The target is a HEAT repeat domain-containing protein from Bacteria candidate phyla.

Target sequence: MLIQTDDALVGLILQVAARDASIARVLRDICALEPRVRRSALGLVGVHAAGRRVAPDFAECLGALGRDEVARRIAEALAPR

Starting antibody, numbered sequentially along each chain: VH: QVQLVQSGPEVKKPGASVKVSCKASGYTFTDYAYSWVRQAPGQGLEWLGWIDALNGKTNYAQKFQGRVTMTTDTSTSTASMELRSLRSDDTAVYYCARMLFLNFGDIIVPLRAEGTPWGQGTLVTVSS VL: DIQMTQSPVSLSASVGDRVTITCRASQSVYNGLNWYQQKPGRAPKLLIYYASNRQTGGPSRFSGRGSETEFSLTISSLQPEDFATYYCQQGYSTPWTFGQGTKLEIK

Co-folded model of the target and the binder:
């Protein structure tokens, strides 16, 4: 059982983005999407992930990215300077 | 403005190769992937593959595996597709299209962040 | 490979008509379905993505519905500029595949 706040999940997501430019690009772009479009895209990711063994943190991070506050914070943190 | 401009028409003989280029402008080239789609005269659309401009990774449709090579040149913001061992049924208009996708290595899901620009198309004619 | 089957193959309709084009997938593509419009001599243009999201700036008369294996595109009041060929395309699993197209002609 995993209990994580949005602050903890944002931190985890940004740590992954800092280590992988491909993931950073995708996170920046998915978090900047309009909320309805973002949730549609995350639904497809979720379906693909369900066909695989993924870490529990991955699924929880996917859920967090669907929340508008989390997405806004990620988009702001990864915005080009 | 966001734009993809493709190289001009080609006429080739069976057995030859063709390279079609697609020059991007108006945005950061390495932020996207590029899909190649063709359309034979009077026919529908057929996807050939994509290339990720950030890391050079490719995914080719099985039908074209072994005959197609997709590349990018970040210094010129250009995606290219080479199709080898041409046959008459390769006669088509070839399009490049910008795309965005999620790539976590194991999970690849296309995304649509904005309007998807397509190039104007390149007619490749293969005739004996 | 996931086969996409469109119907009808062609359609004639009058300005102001409501038209519906359908698309069926040979297996579930969830919401990973796009619709394109293509006019003669031009590149395809994205109209609808993720089954029901209109491209920004697109005409509100276009709407998409469906999920899993059955999808439709509806034009609520046909305009002269809607004369084109329409394609569905699944973007769920590679190779990405297109329907065969629906040619819409204005009477």
């Amino acid at each position: 059982m995993l209990i994580q706040t949005d602050d903890a999940l944002v931190g985890l997501i940004l740590q992954v983005a800092a280590r992988d430019a491909s993931i950073a690009r995708v996170l920046r772009d998915i978090c900047a999407l309009e909320p309805r479009v973002r949730r549609s895209a995350l639904g497809l990711v979720g379906v693909h992930a369900a066909g695989r063994r993924v870490a529990p943190d991955f699924a929880e991070c996917l859920g967090a990215l669907g929340r508008d506050e989390v997405a806004r914070r990620i988009a702001e943190a990864l915005a080009p300077r | 403005q966001v734009q993809l401009v493709q190289s001009g028409p080609e006429v080739k003989k069976p057995g030859a190769s063709v390279k079609v280029s697609c020059k991007a402008s108006g945005y950061t080239f390495t932020d996207y992937a590029y899909s190649w789609v063709r359309q034979a005269p009077g026919q529908g659309l057929e996807w050939l593959g994509w290339i990720d401009a950030l890391n050079g990774k490719t995914n080719y449709a099985q039908k074209f595996q072994g005959r197609v090579t997709m590349t990018t040149d970040t210094s010129t913001s250009t995606a290219s597709m080479e199709l080898r061992s041409l046959r008459s049924d390769d006669t088509a208009v070839y399009y490049c299209a910008r795309m965005l996708f999620l790539n976590f290595g194991d999970i690849i899901v296309p995304l649509r962040a904005e309007g998807t620009p397509w190039g104007q198309g390149t007619l490749v004619t293969v005739s004996s | 490979d996931i086969q996409m089957t469109q119907s009808p193959v062609s359609l004639s309709a009058s300005v102001g008509d409501r038209v519906t084009i359908t698309c069926r997938a040979s297996q579930s593509v969830y919401n990973g379905l796009n619709w394109y419009q293509q006019k003669p001599g031009r590149a395809p243009k994205l109209l609808i993505y993720y089954a029901s999201n209109r491209q920004t700036g697109g005409p509100s008369r276009f709407s998409g519905r469906g999920s899993e294996t059955e999808f439709s595109l509806t034009i609520s009041s046909l305009q002269p500029e809607d004369f084109a060929t329409y394609y569905c395309q699944q973007g769920y699993s590679t190779p990405w595949t297109f329907g065969q197209g629906t040619k819409l002609e204005i009477k």

All structures and outcomes here are computational predictions, untested by experiment.

Is a mutant with heavy-chain F104→M and light-chain Y92→D predicted to bind better or worse than its parent, the best design so far? Far worse. In the parent, F104 in CDR-H3 rests against target F58, while Y92 in CDR-L3 covers target V47 and H48 and makes a backbone hydrogen bond to H48. The mutant cannot be placed reliably. Losing either aromatic ring could be responsible.

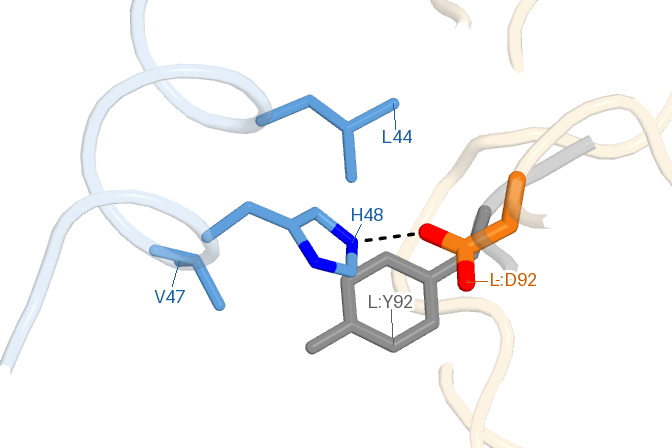
Light-chain Y92→D beside target L44, V47 and H48, with the old side chain gray, the new one orange and target residues blue. Here and below, any dashes link polar atoms that lie close in one sampled model; the text counts only contacts that most of the models share.

Does light-chain N53→H improve predicted binding? Yes. This CDR-L2 asparagine hydrogen-bonds to target R36, whereas histidine lies against target R36 and V37 and hydrogen-bonds to S40. A polar ring probably suits this spot because it can both cover surface and bond. Nearby, light-chain Y92 gains contact with target L44 as light-chain N31 loses it. This mutant becomes the parent.

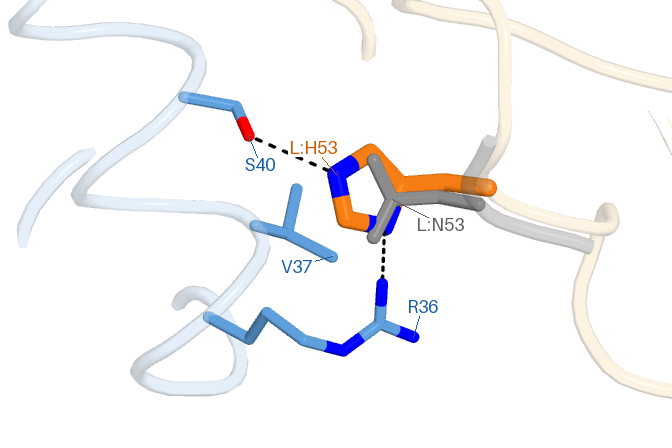
Light-chain N53→H with target R36, V37 and S40.

If we make heavy-chain T30→V and light-chain Y49→F, do we lose predicted affinity? No, it stays about the same. Position 30 in CDR-H1 only grazes target R25 with either side chain. Framework position 49 contacts target V37 with either ring, suggesting that its hydroxyl matters little. Heavy-chain D106 gains a salt bridge to target R52, but with no net benefit the parent stays.

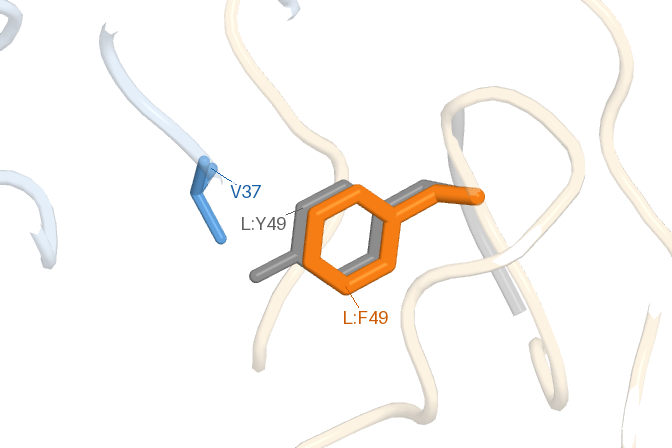
Light-chain Y49→F with target V37.

Would you expect heavy-chain L111→W and light-chain Y30→M to destabilise the complex? Yes, it is predicted to be much less stable, and no dependable binding mode emerges. L111 in CDR-H3 nestles against target V26 and I30, where tryptophan may be too large. Methionine also removes the CDR-L1 ring that covers target V47, so the cause is uncertain.

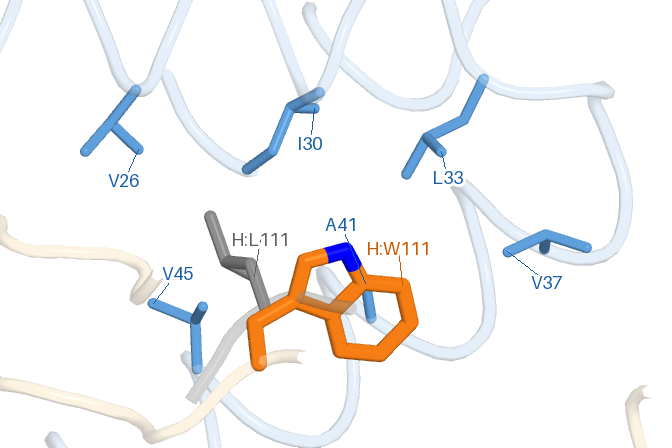
Heavy-chain L111→W among target V26, I30, L33, V37, A41 and V45.

Are heavy-chain I107→L, A113→T and E114→R, all in CDR-H3, a predicted improvement or a regression? An improvement. Leucine keeps isoleucine's contacts with target H48 and A49 but trades R52 for F58. Positions 113 and 114 previously had no steady contact. Now T113 touches target L33 and hydrogen-bonds to target D29, with which R114 forms a salt bridge. Heavy-chain Y32 also gains a hydrogen bond to D29, and heavy-chain L100 reaches target V26.

Replacing a negative charge with a positive one near D29 plausibly helps, although the credit cannot be divided. All three mutations are carried forward.

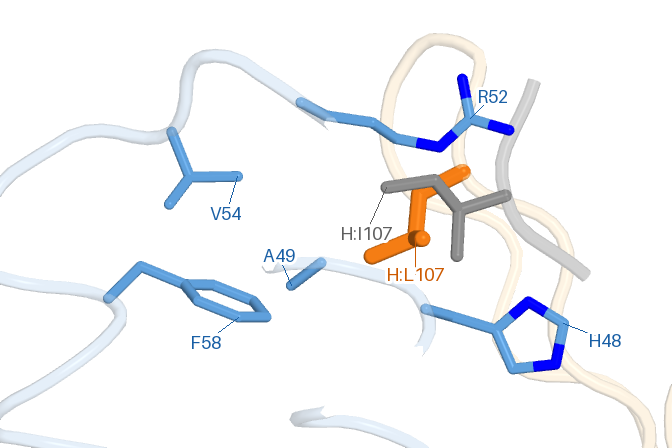
Heavy-chain I107→L with target H48, A49, R52, V54 and F58.

Do heavy-chain L111→F and R114→Y, with light-chain N31→H, improve predicted binding? No, they make it far worse, leaving the antibody's placement uncertain. In the parent, L111 touches target I30, R114 pairs with target D29, and N31 in CDR-L1 hydrogen-bonds to the backbone of target S40. Crowding at 111, the lost charge or a disturbed hydrogen bond could each contribute.

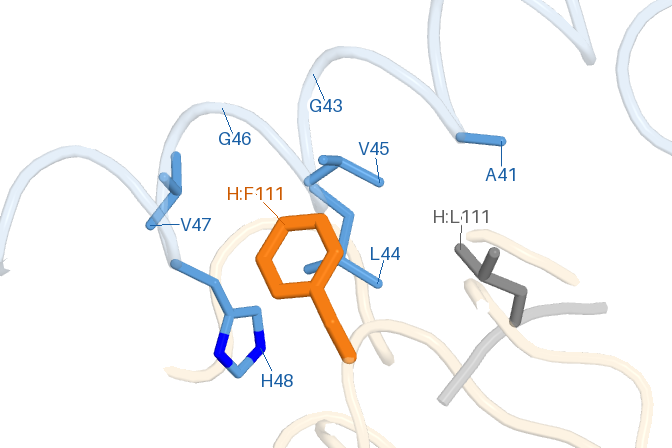
Heavy-chain L111→F overlaid on the parent's pose, with target A41, L44, V45 and H48 among the residues drawn.

If we make heavy-chain L107→E alone, does predicted affinity fall? Yes, sharply, and the mutant finds no convincing fit. Leucine sits against target H48, A49 and F58, a largely nonpolar patch. Burying a carboxylate there probably costs more than any attraction to nearby target R52 can repay.

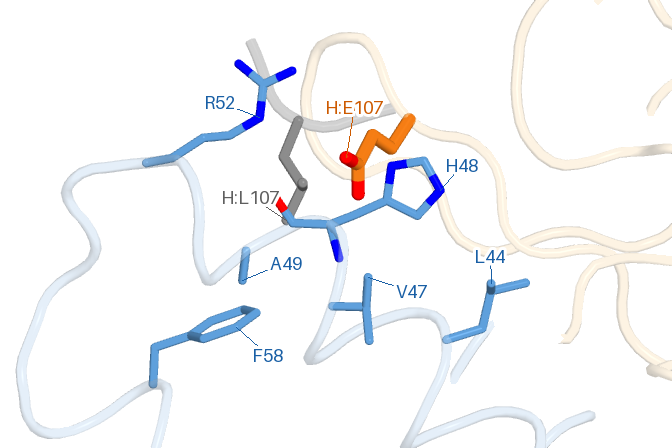
Heavy-chain L107→E overlaid on the parent's pose, near target H48, A49, R52 and F58.

Are heavy-chain D52→Y and T116→S likely to destabilise the complex? Yes, the predicted loss is large. The salt bridge from D52 in CDR-H2 to target R25 becomes a tyrosine hydrogen bond. Heavy-chain L102 gains target I30, but heavy-chain T30, D31 and L54 lose links to target R25, R28 and A21, respectively. Position 116 in CDR-H3 has no steady contact either way, making the lost acid the likelier cause.

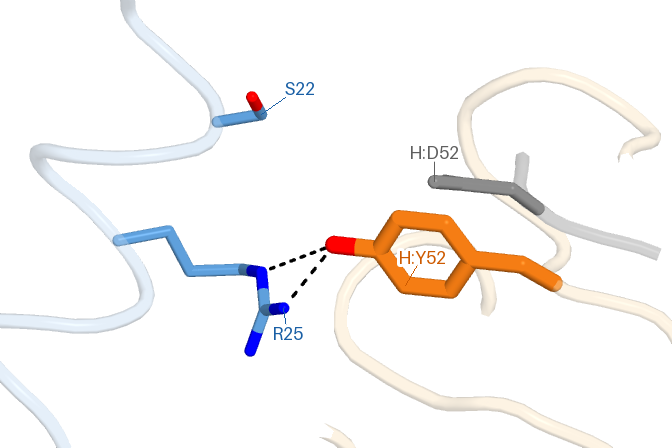
Heavy-chain D52→Y with target S22 and R25.

Is heavy-chain L54→F a step forward or back for predicted binding? A long step back. This CDR-H2 leucine touches target A21, S22 and R25, while phenylalanine keeps only A21 and S22. Heavy-chain Y32 and T113 lose their hydrogen bonds to target D29, and heavy-chain L100 leaves R25. The larger ring seems to unsettle the neighbouring loops.

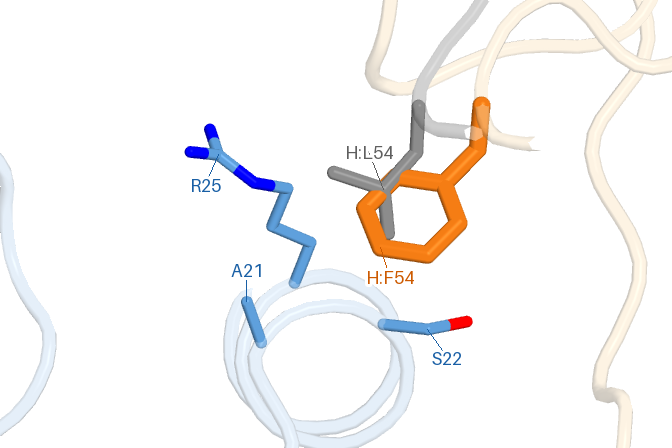
Heavy-chain L54→F with target A21, S22 and R25.

Do heavy-chain L54→Y and R112→G strengthen predicted binding? No, they weaken it greatly. Tyrosine retains leucine's contacts with target A21, S22 and R25, and CDR-H3 position 112 has no steady contact before or after. Yet heavy-chain Y32 again loses its bond to target D29, while heavy-chain T30 and L100 lose their hold on R25. Glycine may loosen the loop, but the resemblance to L54→F suggests that a ring at 54 disrupts its surroundings.

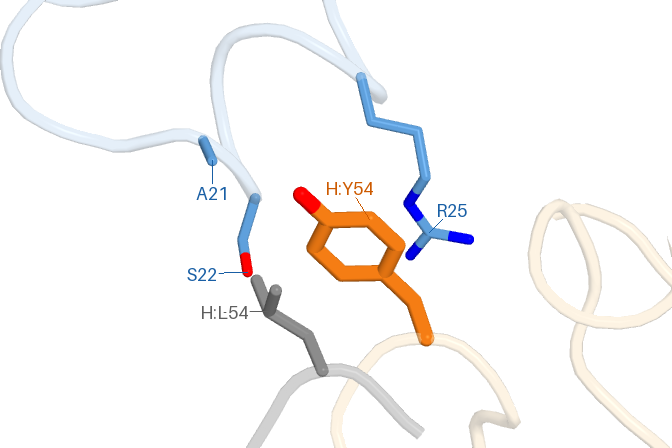
Heavy-chain L54→Y with target A21, S22 and R25.

If we make light-chain S93→D and P95→S, do we give up predicted affinity? No, we gain it. Neither CDR-L3 position touches the target steadily, before or after, and heavy-chain T30 loses its backbone hydrogen bond to target R25. The contacts do not explain the gain, though loop shape or charge might. Both mutations enter the parent.

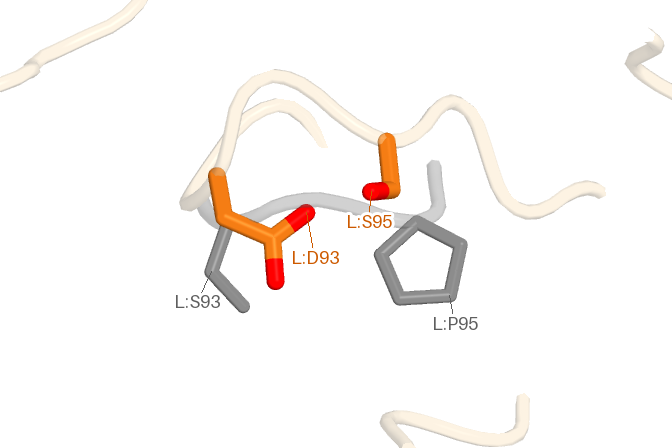
Light-chain S93→D and P95→S, with no target residue close enough to draw.

Would you expect heavy-chain T30→R and L107→P to make the complex less stable? Yes, much less so in the prediction, which yields no trustworthy arrangement. T30 only brushes target R25, but arginine would put like charges close together. Proline removes leucine's reach to target H48, A49 and F58 and constrains the CDR-H3 backbone. Either could do the damage.

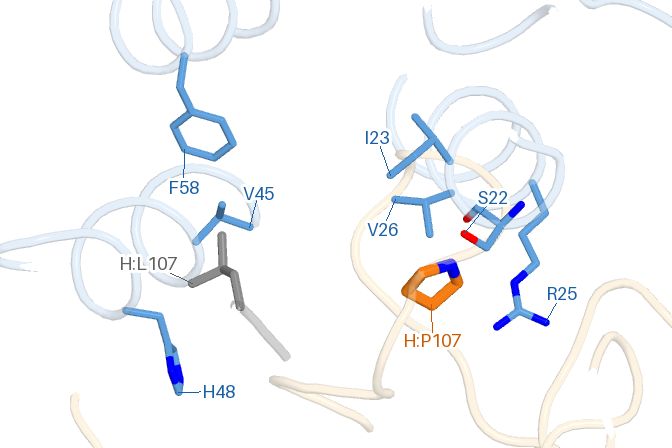
Heavy-chain L107→P overlaid on the parent's pose, with target V45, H48 and F58 among the residues drawn.

Is heavy-chain F104→Y a predicted improvement or a regression? A large regression. Phenylalanine lies against target I23 and F58, whereas tyrosine leaves both and merely skims target R25. Heavy-chain D31 and L100 also lose close contact with R25, as does heavy-chain Y32 with target D29. The only addition is a hydroxyl, which this hydrophobic site apparently cannot accommodate.

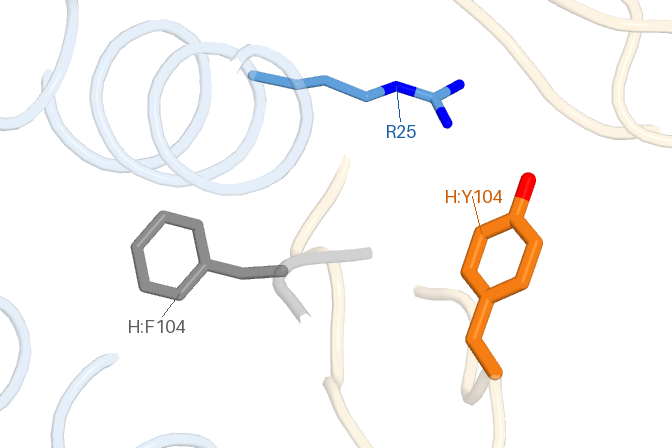
Heavy-chain F104→Y near target R25, with the parent overlaid on the mutant's pose.

Do heavy-chain D52→Y and P110→T help predicted binding? No, it becomes far worse, with no reliable docking. Tyrosine again removes the acid that pairs with target R25. P110 scarcely meets target L44, but may shape CDR-H3 between the contacting V109 and L111. Both D52→Y mutants fare badly, which points toward the aspartate without isolating it.

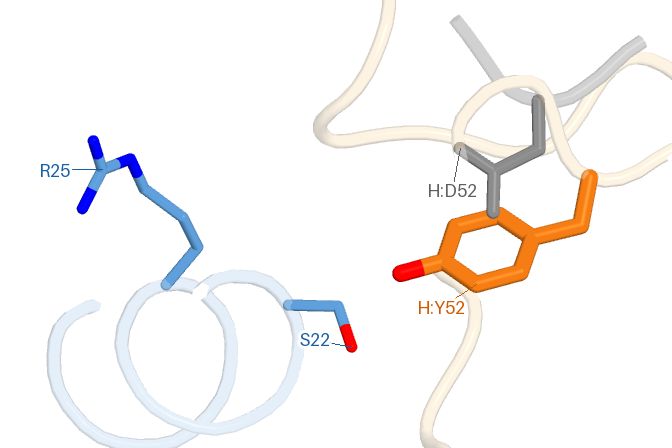
Heavy-chain D52→Y beside target S22 and R25.

If we combine heavy-chain F104→Y and T116→S with light-chain T94→L, do we lose predicted affinity? Yes, it falls steeply, and the binding position is unresolved. Neither heavy-chain T116 nor T94 in CDR-L3 steadily contacts the target in the parent. F104→Y is already damaging alone, so disturbing the contact with target I23 and F58 could be enough.

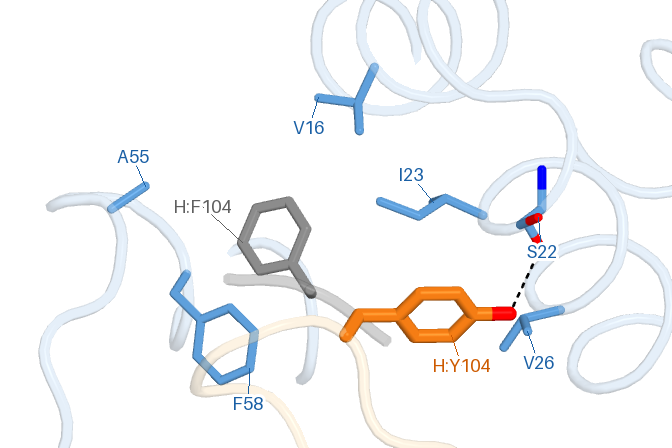
Heavy-chain F104→Y with target V16, S22, I23, V26, A55 and F58.

Should heavy-chain V109→H and L111→F destabilise the complex? Yes, severely according to the prediction, which cannot settle on a pose. In the parent, V109 fits against target L44, V45 and H48, and L111 against target V26, I30 and A41. These compact CDR-H3 side chains meet mostly hydrophobic helix surfaces, where larger rings may clash and histidine adds polarity. Their separate effects are unknown.

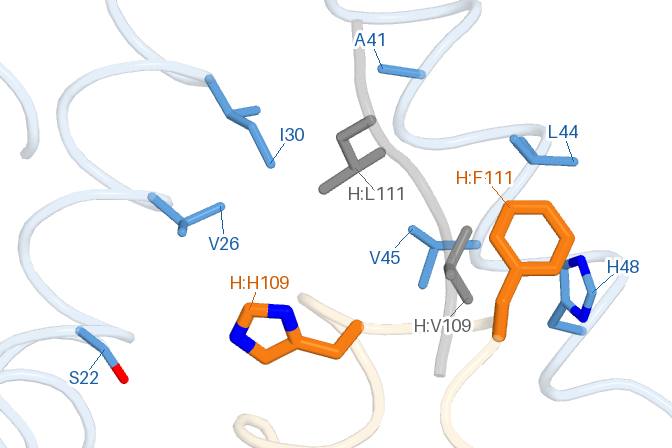
Heavy-chain V109→H and L111→F with target V26, I30, A41, L44, V45 and H48.

Do heavy-chain F104→D and light-chain H53→E leave predicted binding better or worse? Far worse, with no credible placement. Aspartate puts a charge where phenylalanine meets target I23 and F58. Glutamate might pair with target R36, but gives up the ring that touches R36 and V37 and bonds to S40. Given the sensitivity of position 104, this says little about H53→E alone.

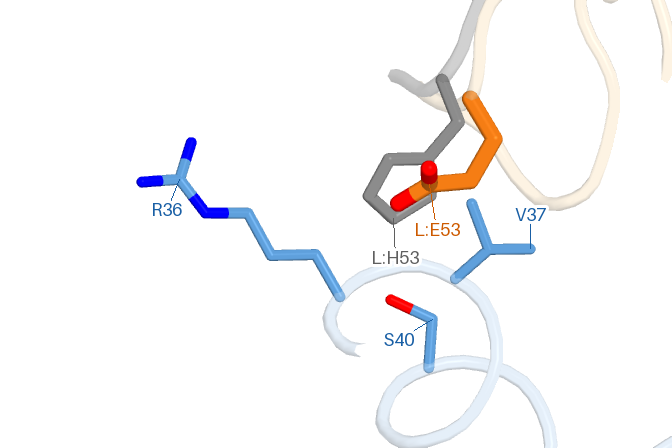
Light-chain H53→E overlaid on the parent's pose, with target R36, V37 and S40.

The best design carries heavy-chain I107→L, A113→T and E114→R, plus light-chain N53→H, S93→D and P95→S. It is predicted to bind far better than the starting antibody, with a confidently modelled interface.

Final sequence: VH: QVQLVQSGPEVKKPGASVKVSCKASGYTFTDYAYSWVRQAPGQGLEWLGWIDALNGKTNYAQKFQGRVTMTTDTSTSTASMELRSLRSDDTAVYYCARMLFLNFGDLIVPLRTRGTPWGQGTLVTVSS VL: DIQMTQSPVSLSASVGDRVTITCRASQSVYNGLNWYQQKPGRAPKLLIYYASHRQTGGPSRFSGRGSETEFSLTISSLQPEDFATYYCQQGYDTSWTFGQGTKLEIK

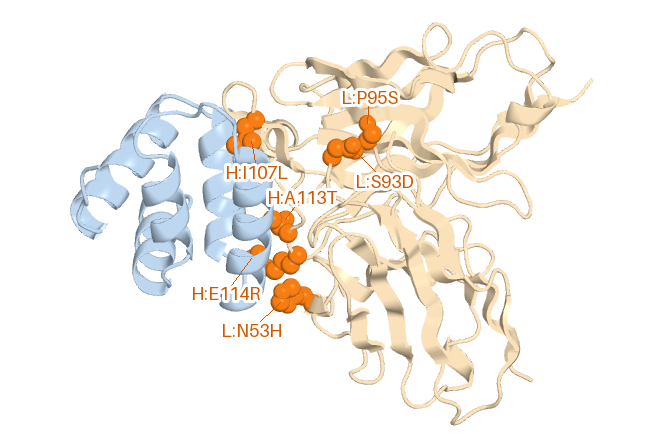
The final complex, with the target pale blue, the antibody pale orange and side chains that differ from the start as orange spheres.

Against this target, the predictions favor a hydrophobic CDR-H3 of closely matched size. Heavy-chain F104 meets target I23 and F58, while the aliphatic heavy-chain L102, L107, V109 and L111 cover target V26, I30, A41, L44, V45, H48 and A49. Light-chain Y30, Y49, Y50 and Y92 extend that cover along the helix from target V37 to H48, and light-chain H53 supplies a polar ring beside target R36 and S40.

Around this core, they favor acids at heavy-chain 52 and 31 for target R25 and R28, leucine at heavy-chain 54, and hydrogen-bond donors at heavy-chain 32 and 113 for target D29. Heavy-chain R114 arrives with a gain, although its salt bridge is not a steady feature of the final model.

The clearest things to avoid are a hydroxyl on heavy-chain F104, an acid at heavy-chain 107 and an aromatic ring at heavy-chain 54. The predictions also disfavor rings at heavy-chain 52, 109 and 111, though that evidence comes only from combined mutations.